Nanobody variants against a YwqK family antitoxin from Helicobacter trogontum

The most distinctive residue of this site is a tryptophan, the only one in the whole target. It sits on a strand beside an arginine, with greasy and charged patches on either side. The target is the YwqK family antitoxin of a toxin-antitoxin system from Helicobacter trogontum, and the binder is a nanobody, numbered sequentially along its chain. Every structure and every outcome below was computed; no measured affinity supports any of them.

Target sequence: MRNLTKLICGAFILYTTSYADGLKECKGKEDKIKGCIEIRYNEEDLGEGTIVKERYEAPYKNGVKEGIERKYSGYDGGEYLSAETPYKNGKKEGIEKQYHPDESLFIESLYTNDKREGITKFYYENGNLWRELPFKDDELNGVLIEYYENENLQKETPLKNGKIEGIAKEYHKNGNLLAETLYKNNEKESIAKIYRENGSLTASITYQNDKAIEGKCSNGKALTRAHLHNIENNGGSIDEICN

Starting nanobody, the first template: QVQLVESGGGLVQPGGSLRLSCAASGSLSEFFAMGWYRQAPGKQRELVAHISIEGKTEYADSVKGRFTISRDNAKNTVYLQMNSLKPEDTAVYYCNEGDNSGSGFARSRSEGYGSWGQGTQVTVSS

In silico complex, binder last:
């Protein structure tokens, strides 16, 4: 149900519908020039009986989107504000906000002329920062940062022109370094060093062209091809292998 | 937050093909790494295929050359094309968000970052 302003006139109640920014619903081309809200509905059929309903409130002025477009997403028993997208002259311009179902902040994205710029931030449902994605002209460029729910650093991934380039770092939940891995053009190279929660070295793995070619535990045990394969699929297995 | 629904499973003869779909709801971040996982009866869930934010793909050795992961961001959907299916491919298949780097040492690759859906059953007759 749209927001309704109740007006009493004569023998019946007159309703006028207005939206959050005070605009009336669009009734034609002239309204889009003068200022109005276009209401759109969408249903996504995800299969297996799952239907997601969406409602958009898109503000128009001078014939193009102008102002904050609001997206409402359906859930069992209602809908929630899922996104707010700023438009200027028909293009995304400013900070887009997306929300968890409880309407707490999920994502903040900076747009300039329809392209992402600067840091896109992701948040856990508890409000703590989850991820920072660095954009330049819609491409990942800079250090992608991930955090644990306790706000400690989890991972730092250096990106250049959309590819991993430089030293990626991983951290234990207690904040101590877990691993350092060199990448060149998305490919692992040279020696990766892996550490225990107490800071001591667990193992070194040598990479060439994204392939582990050898490895050694800090106690001197050489890693077999099978060990390297297991570590690639389950990084936590390195403790079992090297202890 | 993001609801993932798997579909496309079924019963197929050995050597056959299936294409699985992972449809996302809500506000999909176009820069989530995604993975396909499977769990056979009595076994632990394992990562089968992964596609990074940059589009780099990785596969379990058991499916390499037979399975292909792909993503269509305009449709908010991730696919798994499965060819040359074998009885040992019988499992429930799930999609989930994966590790952004695709090479993390902090956790098992079988541990998805999001919530698990119901999955889609793939049965390859023996």
């Amino acid at each position: 149900m749209r927001n309704l302003t109740k007006l009493i006139c004569g023998a019946f109640i007159l309703y006028t519908t207005s939206y959050a920014d005070g605009l009336k619903e669009c009734k034609g081309k002239e309204d889009k020039i003068k200022g109005c809200i276009e209401i759109r509905y969408n249903e996504e059929d995800l299969g297996e009986g799952t239907i997601v309903k969406e409602r958009y409130e898109a503000p128009y002025k001078n014939g193009v989107k102008e102002g904050i477009e609001r997206k409402y997403s359906g859930y069992d028993g209602g809908e929630y504000l899922s996104a707010e997208t700023p438009y200027k002259n028909g293009k995304k311009e400013g900070i887009e906000k997306q929300y968890h179902p409880d309407e707490s902040l999920f994502i903040e994205s900076l747009y300039t002329n329809d392209k992402r710029e600067g840091i896109t931030k992701f948040y856990y449902e508890n409000g703590n920062l989850w991820r920072e994605l660095p954009f330049k002209d819609d491409e990942l460029n800079g250090v992608l940062i991930e955090y644990y729910e306790n706000e400690n650093l989890q991972k730092e991934t250096p990106l250049k022109n959309g590819k991993i380039e430089g030293i990626a770092k991983e951290y234990h939940k207690n904040g101590n370094l877990l691993a350092e891995t060199l990448y060149k053009n998305n490919e692992k190279e040279s020696i990766a060093k892996i550490y225990r929660e107490n800071g001591s070295l667990t193992a070194s793995i040598t990479y060439q062209n994204d392939k582990a070619i050898e490895g050694k535990c800090s106690n001197g045990k050489a890693l077999t091809r099978a060990h390297l394969h297991n570590i690639e699929n389950n990084g936590g297995s390195i403790d079992e292998i090297c202890n | 937050q993001v609801q993932l629904v798997e579909s496309g499973g079924g019963l197929v003869q050995p050597g056959g093909s299936l294409r699985l779909s992972c449809a996302a709801s809500g506000s999909l971040s176009e820069f989530f790494a995604m993975g396909w996982y499977r769990q056979a009866p009595g076994k632990q869930r394992e990562l089968v295929a992964h596609i990074s934010i940059e589009g780099k793909t990785e596969y379990a050795d058991s499916v390499k050359g037979r399975f292909t992961i792909s993503r269509d961001n305009a449709k908010n959907t991730v696919y798994l094309q499965m060819n040359s299916l074998k009885p040992e491919d019988t499992a429930v298949y799930y999609c989930n968000e994966g590790d952004n780097s695709g090479s993390g040492f902090a956790r098992s690759r079988s541990e998805g970052y999001g919530s698990w859906g119901q999955g889609t059953q793939v049965t390859v007759s023996s």

The tryptophan is Trp130 and its neighbor is Arg131. In the starting model, the binder's Phe32 (CDR1) lay on Trp130 and its Glu97 (CDR3) formed a salt bridge with Arg131. CDR1 also reached the target's Arg116, through a salt bridge from Glu30. CDR2 lay near Gly162 and Asp210, while Phe105 of CDR3 filled a greasy pocket of Ala179, Ile194 and Ile231.

The first variant joined S29V in CDR1 to F105K in CDR3. Ser29 had no steady contact with the target. Phe105 filled the greasy pocket, and its backbone hydrogen-bonded to Glu170. The predicted effect was negative, so the template stayed. Lys105 lay against the target's Glu232 instead, the whole binder shifted, and framework residues Gln1 and Val5 lost contacts. Val29 still touched nothing steadily. A likely reason is that a charged lysine suits a greasy pocket poorly, though the swaps were not separated.

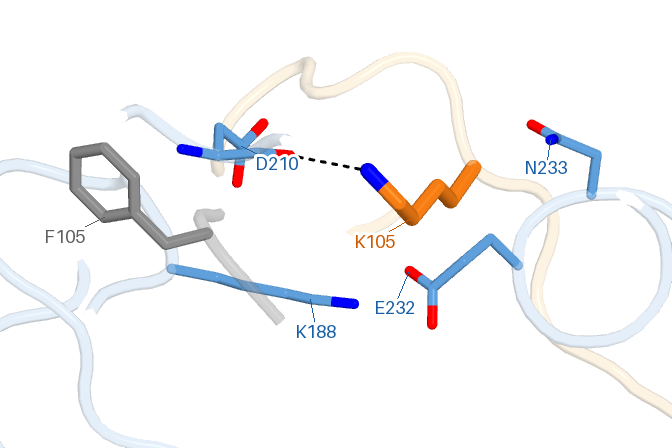
F105K, with the old binder laid onto the new pose, near target residues Glu232 and Asn233; old side chain gray, new one orange, target residues blue. Dashes in these pictures mark polar contacts in a single prediction; only those that persist from model to model count as bonds in the text.

Next came S103T with S108Y, both in CDR3. Ser103 had only grazed the target's Glu170, Tyr183 and Lys188, while Ser108 sat against Asn234. This variant was less likely to bind, by the model, and was not carried forward. Thr103 did gain a hydrogen bond to Glu170 and a backbone one to Lys188, and Tyr108 covered Asn233 as well as Asn234. But Phe105 lost its backbone bond to Glu170, and Arg109 its packing on Asn233. The larger side chains may have gained their contacts at their neighbors' expense.

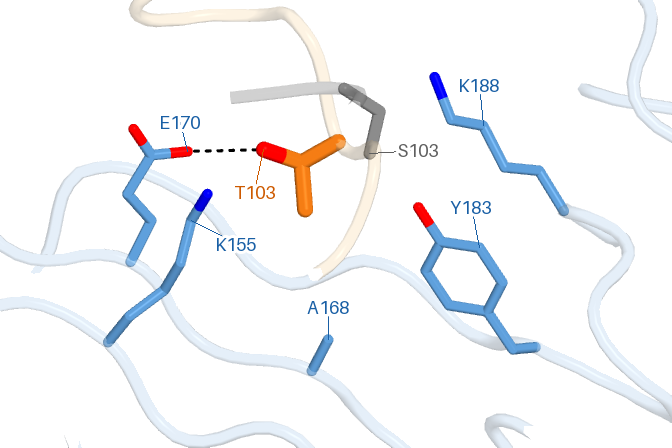
S103T beside target residues Glu170, Tyr183 and Lys188.

The third variant paired F32W in CDR1 with N100D in CDR3. Phe32 lay on the target's Phe122 and Trp130; Asn100 packed against Glu146 and hydrogen-bonded to it. The model expected no real change, and the template was kept. Trp32 stayed on Trp130 but exchanged Phe122 for Phe106. Asp100 left Glu146 and made a backbone hydrogen bond to Arg131, while Asp99 lost its salt bridge with Lys155. One aromatic ring replacing another probably explains part of the even result.

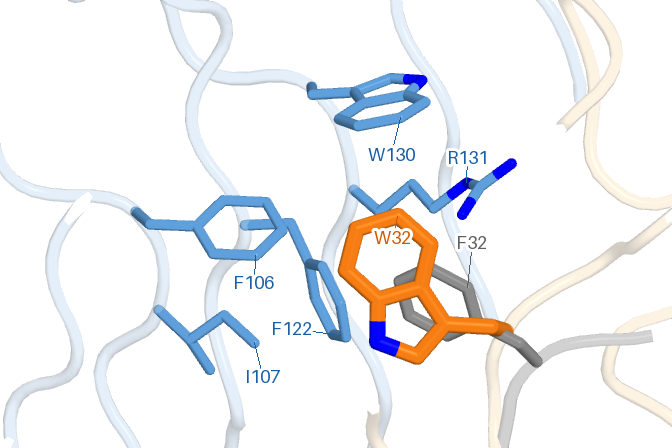
F32W beside target residues Phe106, Phe122 and Trp130.

Position 32 was changed again in F32Y, this time with G112P near the end of CDR3. Phe32 had the same two aromatic partners as before, and Gly112 had no steady contact. The predicted effect was neutral, and the template did not change. Tyr32 kept Trp130 but lost Phe122, and Pro112 touched nothing. Elsewhere, Phe31 gained a backbone hydrogen bond to Arg131 while Ser101 lost its bond to Lys155. Tyrosine is still aromatic, which may be enough for this spot.

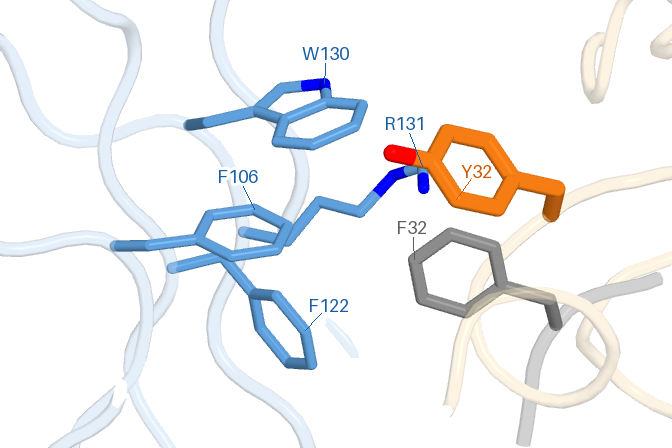
F32Y beside target residues Phe122, Trp130 and Arg131.

E54I was a single swap in CDR2, where Glu54 packed against the target's Gly162. It was expected to help, and it became the new template. Ile54 touched Ile164 as well as Gly162, and Leu28 picked up a contact with Phe106. The likely reason is that a greasy side chain suits Ile164 better than a charged one does.

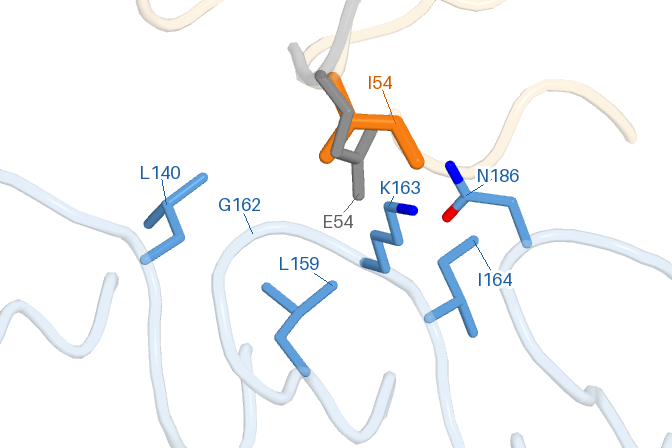
E54I beside target residues Gly162 and Ile164.

The following variant combined F31Y in CDR1 with S101L in CDR3. Phe31 lay among the target's Arg116, Phe122 and Phe135, and Ser101 hydrogen-bonded to Lys155. By the model this pair was more likely to bind, and both swaps entered the template. Tyr31 stayed on the two phenylalanines while hydrogen-bonding to Arg116, and its backbone bonded to Arg131. Leu101 gave up the lysine and packed on Thr157 and Ile164. Tyrosine's added hydroxyl offers a polar partner for Arg116 without losing the ring, a plausible gain, but the pair leaves each swap's share unknown.

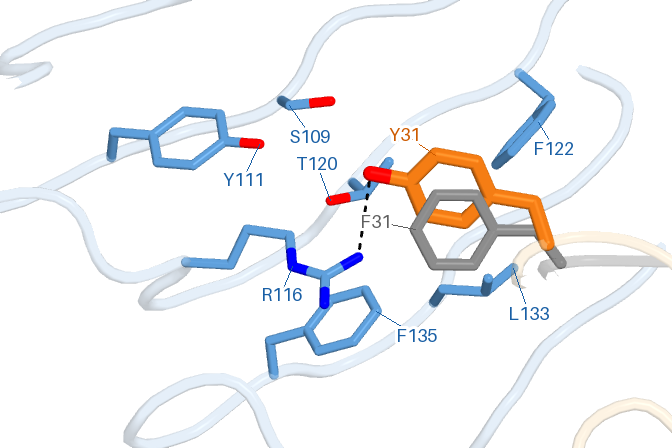
F31Y beside target residues Arg116, Phe122 and Phe135.

I54F in CDR2 was then tried with F105L in CDR3. Ile54 packed on the target's Ile164, and Phe105 filled its pocket, now touching Ile205 and Tyr207 too. The pair was expected to hurt, and the template stood. Phe54 moved to Leu159 and Gly162, while Leu105 only brushed Ile231 and Glu232. The binder shifted, and Lys56 lost its bond to the backbone of Asn186. Leucine is greasy but smaller than phenylalanine, so it may have filled the pocket too poorly to hold the pose.

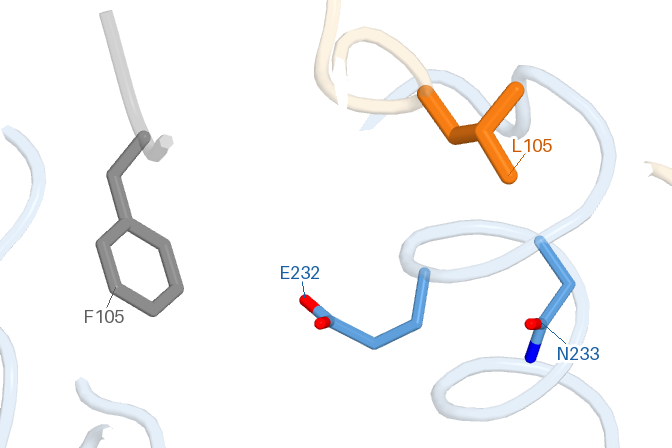
F105L, with the old binder laid onto the new pose, near target residues Glu232 and Asn233.

E97D and R107I both fell in CDR3. Glu97 packed on the target's Trp130 and formed the salt bridge with Arg131; Arg107 barely met Asn234 and Gly235. The predicted effect was negative, and neither swap was kept. Asp97 only skimmed Trp130 and lost the salt bridge, Ile107 grazed Gln154, and Asn100 let go of Glu146. Aspartate carries the same charge on a shorter side chain, so reach is the likely problem, though R107I may have contributed.

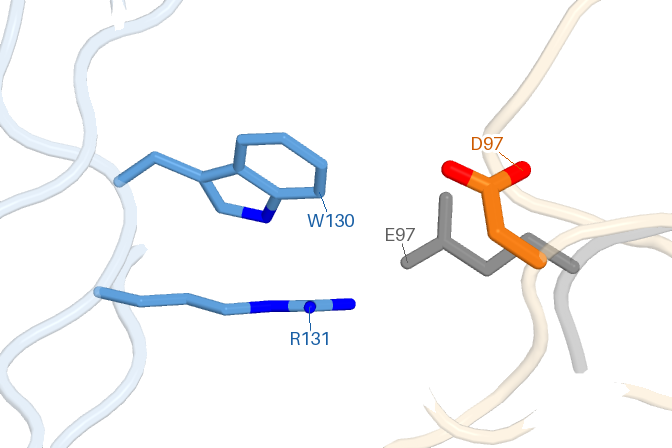
E97D beside target residues Trp130 and Arg131.

S103Y stood alone. Ser103 hydrogen-bonded to the target's Lys188. The swap was predicted to make no difference, and the template remained. Tyr103 lost that bond, and its backbone made one to Lys155 instead. One polar contact replacing another may account for the balance.

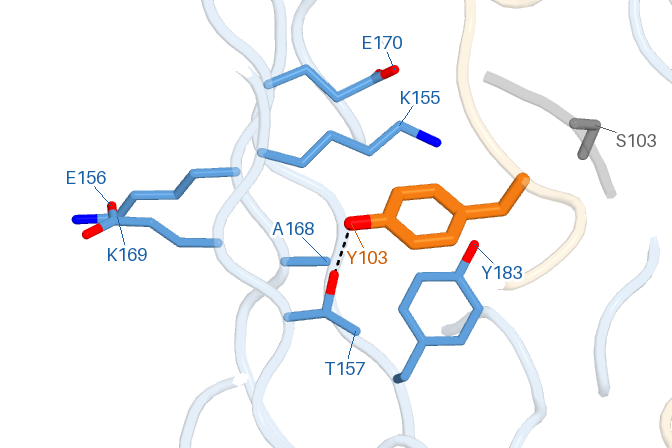
S103Y beside target residues Lys155, Glu170, Tyr183 and Lys188.

Y31H was paired with R107S. Tyr31 held the target's Arg116, Phe122 and Phe135 and made its backbone bond to Arg131; Arg107 had only its faint contacts. This variant was less likely to bind, by the model, and was dropped. His31 kept contact with Arg116 and Phe122 but lost Phe135 and both hydrogen bonds, and Ser107 touched nothing steadily. The smaller ring of histidine probably covered less of the greasy surface, though the second swap clouds the verdict.

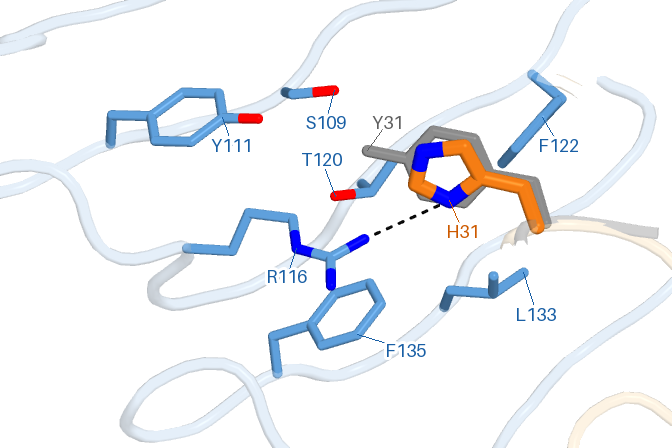
Y31H beside target residues Arg116, Phe122 and Phe135.

I54M came with R107P. Ile54 was on the target's Ile164, and Arg107 was as loosely placed as before. The model expected the pair to hurt, so the template held. Yet Met54 touched more than isoleucine had: Leu159, Gly162 and Ile164. Pro107 had no steady contact, Leu101 left Ile164, and Ser108 left Asn234. The contacts at position 54 do not explain the decline; proline's stiffness in CDR3 is one possible cause.

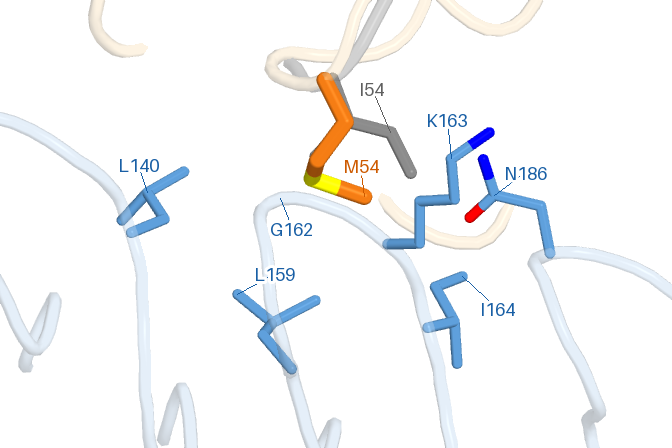
I54M beside target residues Leu159, Gly162 and Ile164.

I54N tested the same CDR2 position alone, again replacing the contact with the target's Ile164. The predicted effect was neutral, and isoleucine stayed in the template. Asn54 hydrogen-bonded to Asn186 and to the backbone of Gly162, and Lys56 packed on Asn186. These polar bonds may have made up for the lost greasy contact.

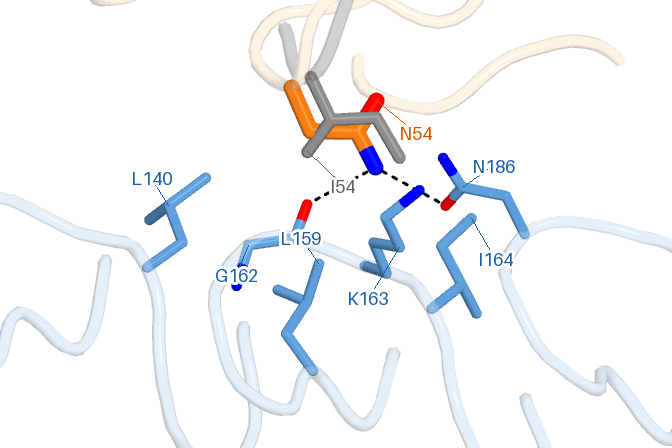
I54N beside target residues Gly162, Ile164 and Asn186.

Y31F, in CDR1, was joined to I53L in CDR2. Tyr31 had its full set of contacts around the target's Arg116, and Ile53 packed on Leu140. The pair was expected to hurt and was not adopted. Phe31 kept Phe122 and Phe135 but lost the bonds to Arg116 and Arg131. Leu53 reached Leu133 as well as Leu140, while Glu97 came off Trp130. Losing the polar partner for Arg116 is a reasonable explanation, but not an isolated one.

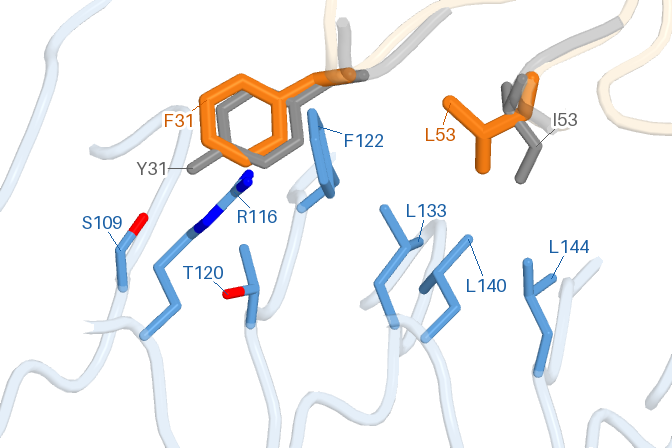
Y31F and I53L beside target residues Arg116, Phe122, Leu133 and Leu140.

S103G and F105Y were neighboring changes in CDR3. Ser103 bonded to the target's Lys188, and Phe105 sat in its pocket with its backbone bonded to Glu170. The model saw no meaningful difference, and the template was unchanged. Gly103 only grazed Lys155 and Tyr183. Tyr105 kept the backbone bond and its contacts with Ala179, Ile194 and Ile231, and hydrogen-bonded to Tyr207. Tyrosine's ring probably preserved most of the fit.

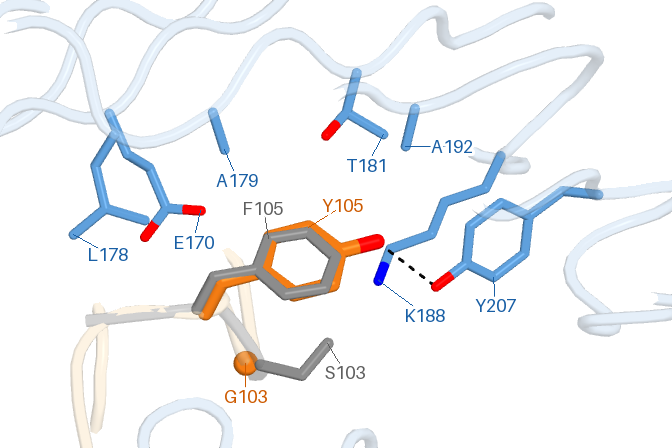
F105Y and S103G beside target residues Glu170, Ala179, Lys188 and Tyr207.

A33P in CDR1 and G102N in CDR3 replaced two residues with no steady target contact. The predicted effect was positive, and both swaps joined the template. Pro33 barely met the target's Arg131, and Asn102 touched nothing. Nearby, Ile54 gained Leu159, Lys56 gained Asn186 and Leu101 gained Ala168, while Ile53 and Asn100 lost their contacts. The new side chains do not explain the gain directly; a stiffer CDR1 from proline is only a possibility.

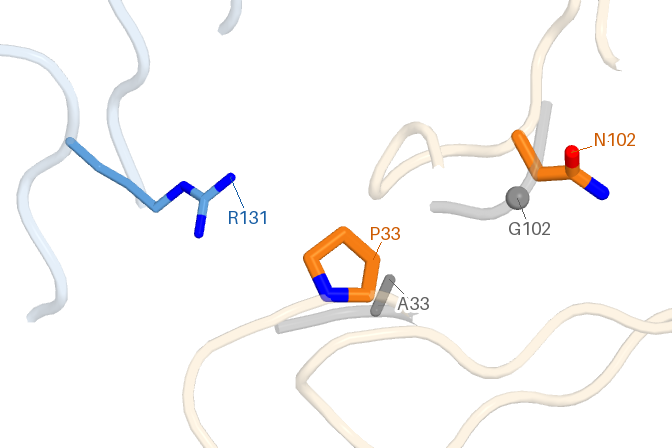
A33P and G102N, with target residue Arg131.

G104Y and F105H altered adjacent CDR3 residues. Gly104 paired backbone to backbone with the target's Gly235, and Phe105 packed on Leu178, Ala179, Ile194, Ile205 and Ile231. The variant was far less likely to bind, by the model, and the template stayed. Tyr104 took over Ala179 and Ile194 and bonded to Tyr207, while His105 kept only Leu178 and a hydrogen bond to Tyr148. Leu101 lost Lys155 and Ala168. A bulky side chain in place of glycine probably crowded position 105 out of its pocket.

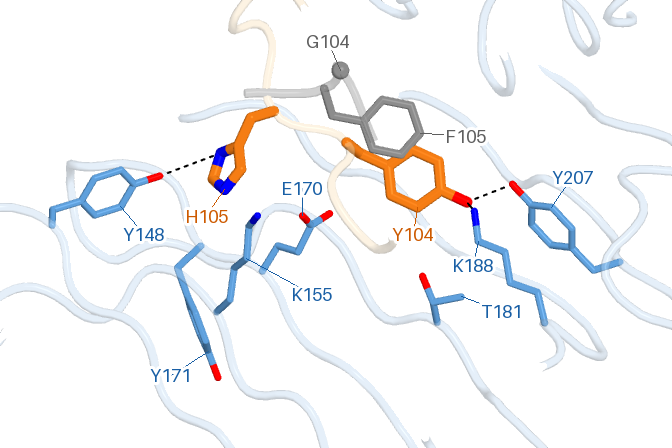
G104Y and F105H, with the old binder laid onto the new pose, near target residues Tyr148, Glu170 and Tyr207.

Y31K changed CDR1 alone. Tyr31 bonded to the target's Arg116, packed on Phe122, Leu133 and Phe135, and made its backbone bond to Arg131. The swap was expected to hurt badly, and it was rejected. Lys31 kept only Phe135 and added Leu140; the pose shifted, and Val5 and Ile54 lost contacts. A positive charge near two arginines, without an aromatic ring, is the likely fault.

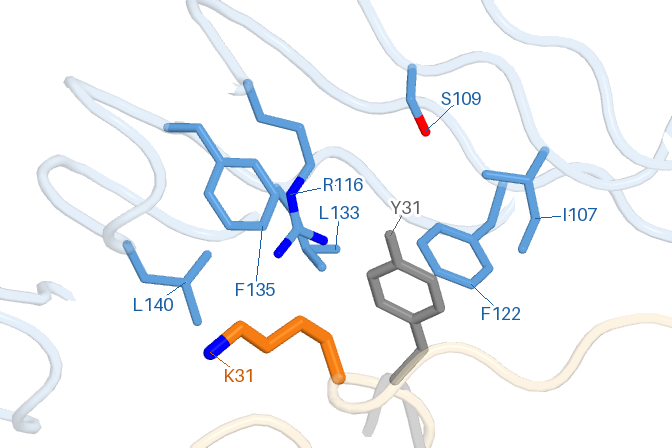
Y31K beside target residues Arg116, Phe122, Phe135 and Leu140.

The best design was therefore the template carrying E54I, F31Y, S101L, A33P and G102N, which the model rated far more likely to bind than the starting nanobody.

Best nanobody: QVQLVESGGGLVQPGGSLRLSCAASGSLSEYFPMGWYRQAPGKQRELVAHISIIGKTEYADSVKGRFTISRDNAKNTVYLQMNSLKPEDTAVYYCNEGDNLNSGFARSRSEGYGSWGQGTQVTVSS

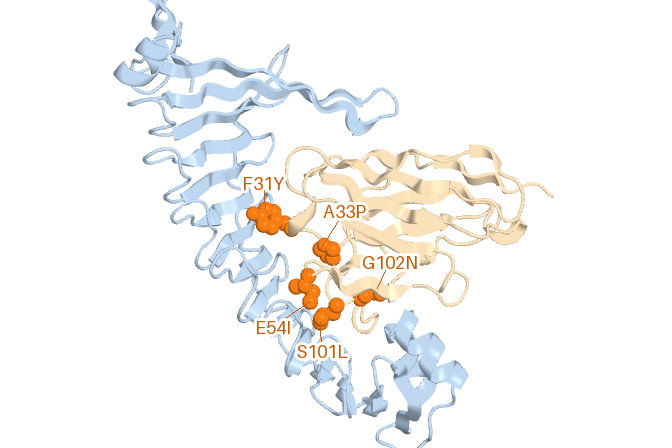
The whole complex, target pale blue and binder pale orange, with the side chains that differ from the start as orange spheres.

What this target wants from a binder, as far as the predictions go, is a set of anchors. At position 31 they favor tyrosine, which offers a ring for Phe122 and Phe135 and a polar group for Arg116. Lysine there was clearly disfavored, while histidine and phenylalanine fared worse only in pairs. Position 32 accepted any aromatic residue tried over Trp130. Position 105 needs a large aromatic side chain for the greasy pocket: tyrosine held even, while lysine, leucine and histidine all came with losses, each beside another swap. Keeping glycine at 104 looks prudent. At 54, isoleucine was favored over glutamate and asparagine matched it, while phenylalanine and methionine were tried only in losing pairs. Position 103 tolerated tyrosine, so its side chain seems less critical. The gains credited to Leu101, Pro33 and Asn102 remain shared with their partners. Charge matters too: the predictions favor glutamate at 97 for Arg131, with the shorter aspartate a doubtful substitute. Glu30 facing Arg116, Lys56 facing Asp210 and Asp99 facing Lys155 look worth keeping, though none was tested. Every change at Arg107 sat in a losing pair, so leaving it alone is the cautious choice. Above all, the predictions warn against positive charge beside Arg116 and Arg131, and against polar or undersized side chains in the pocket around Ala179 and Ile194.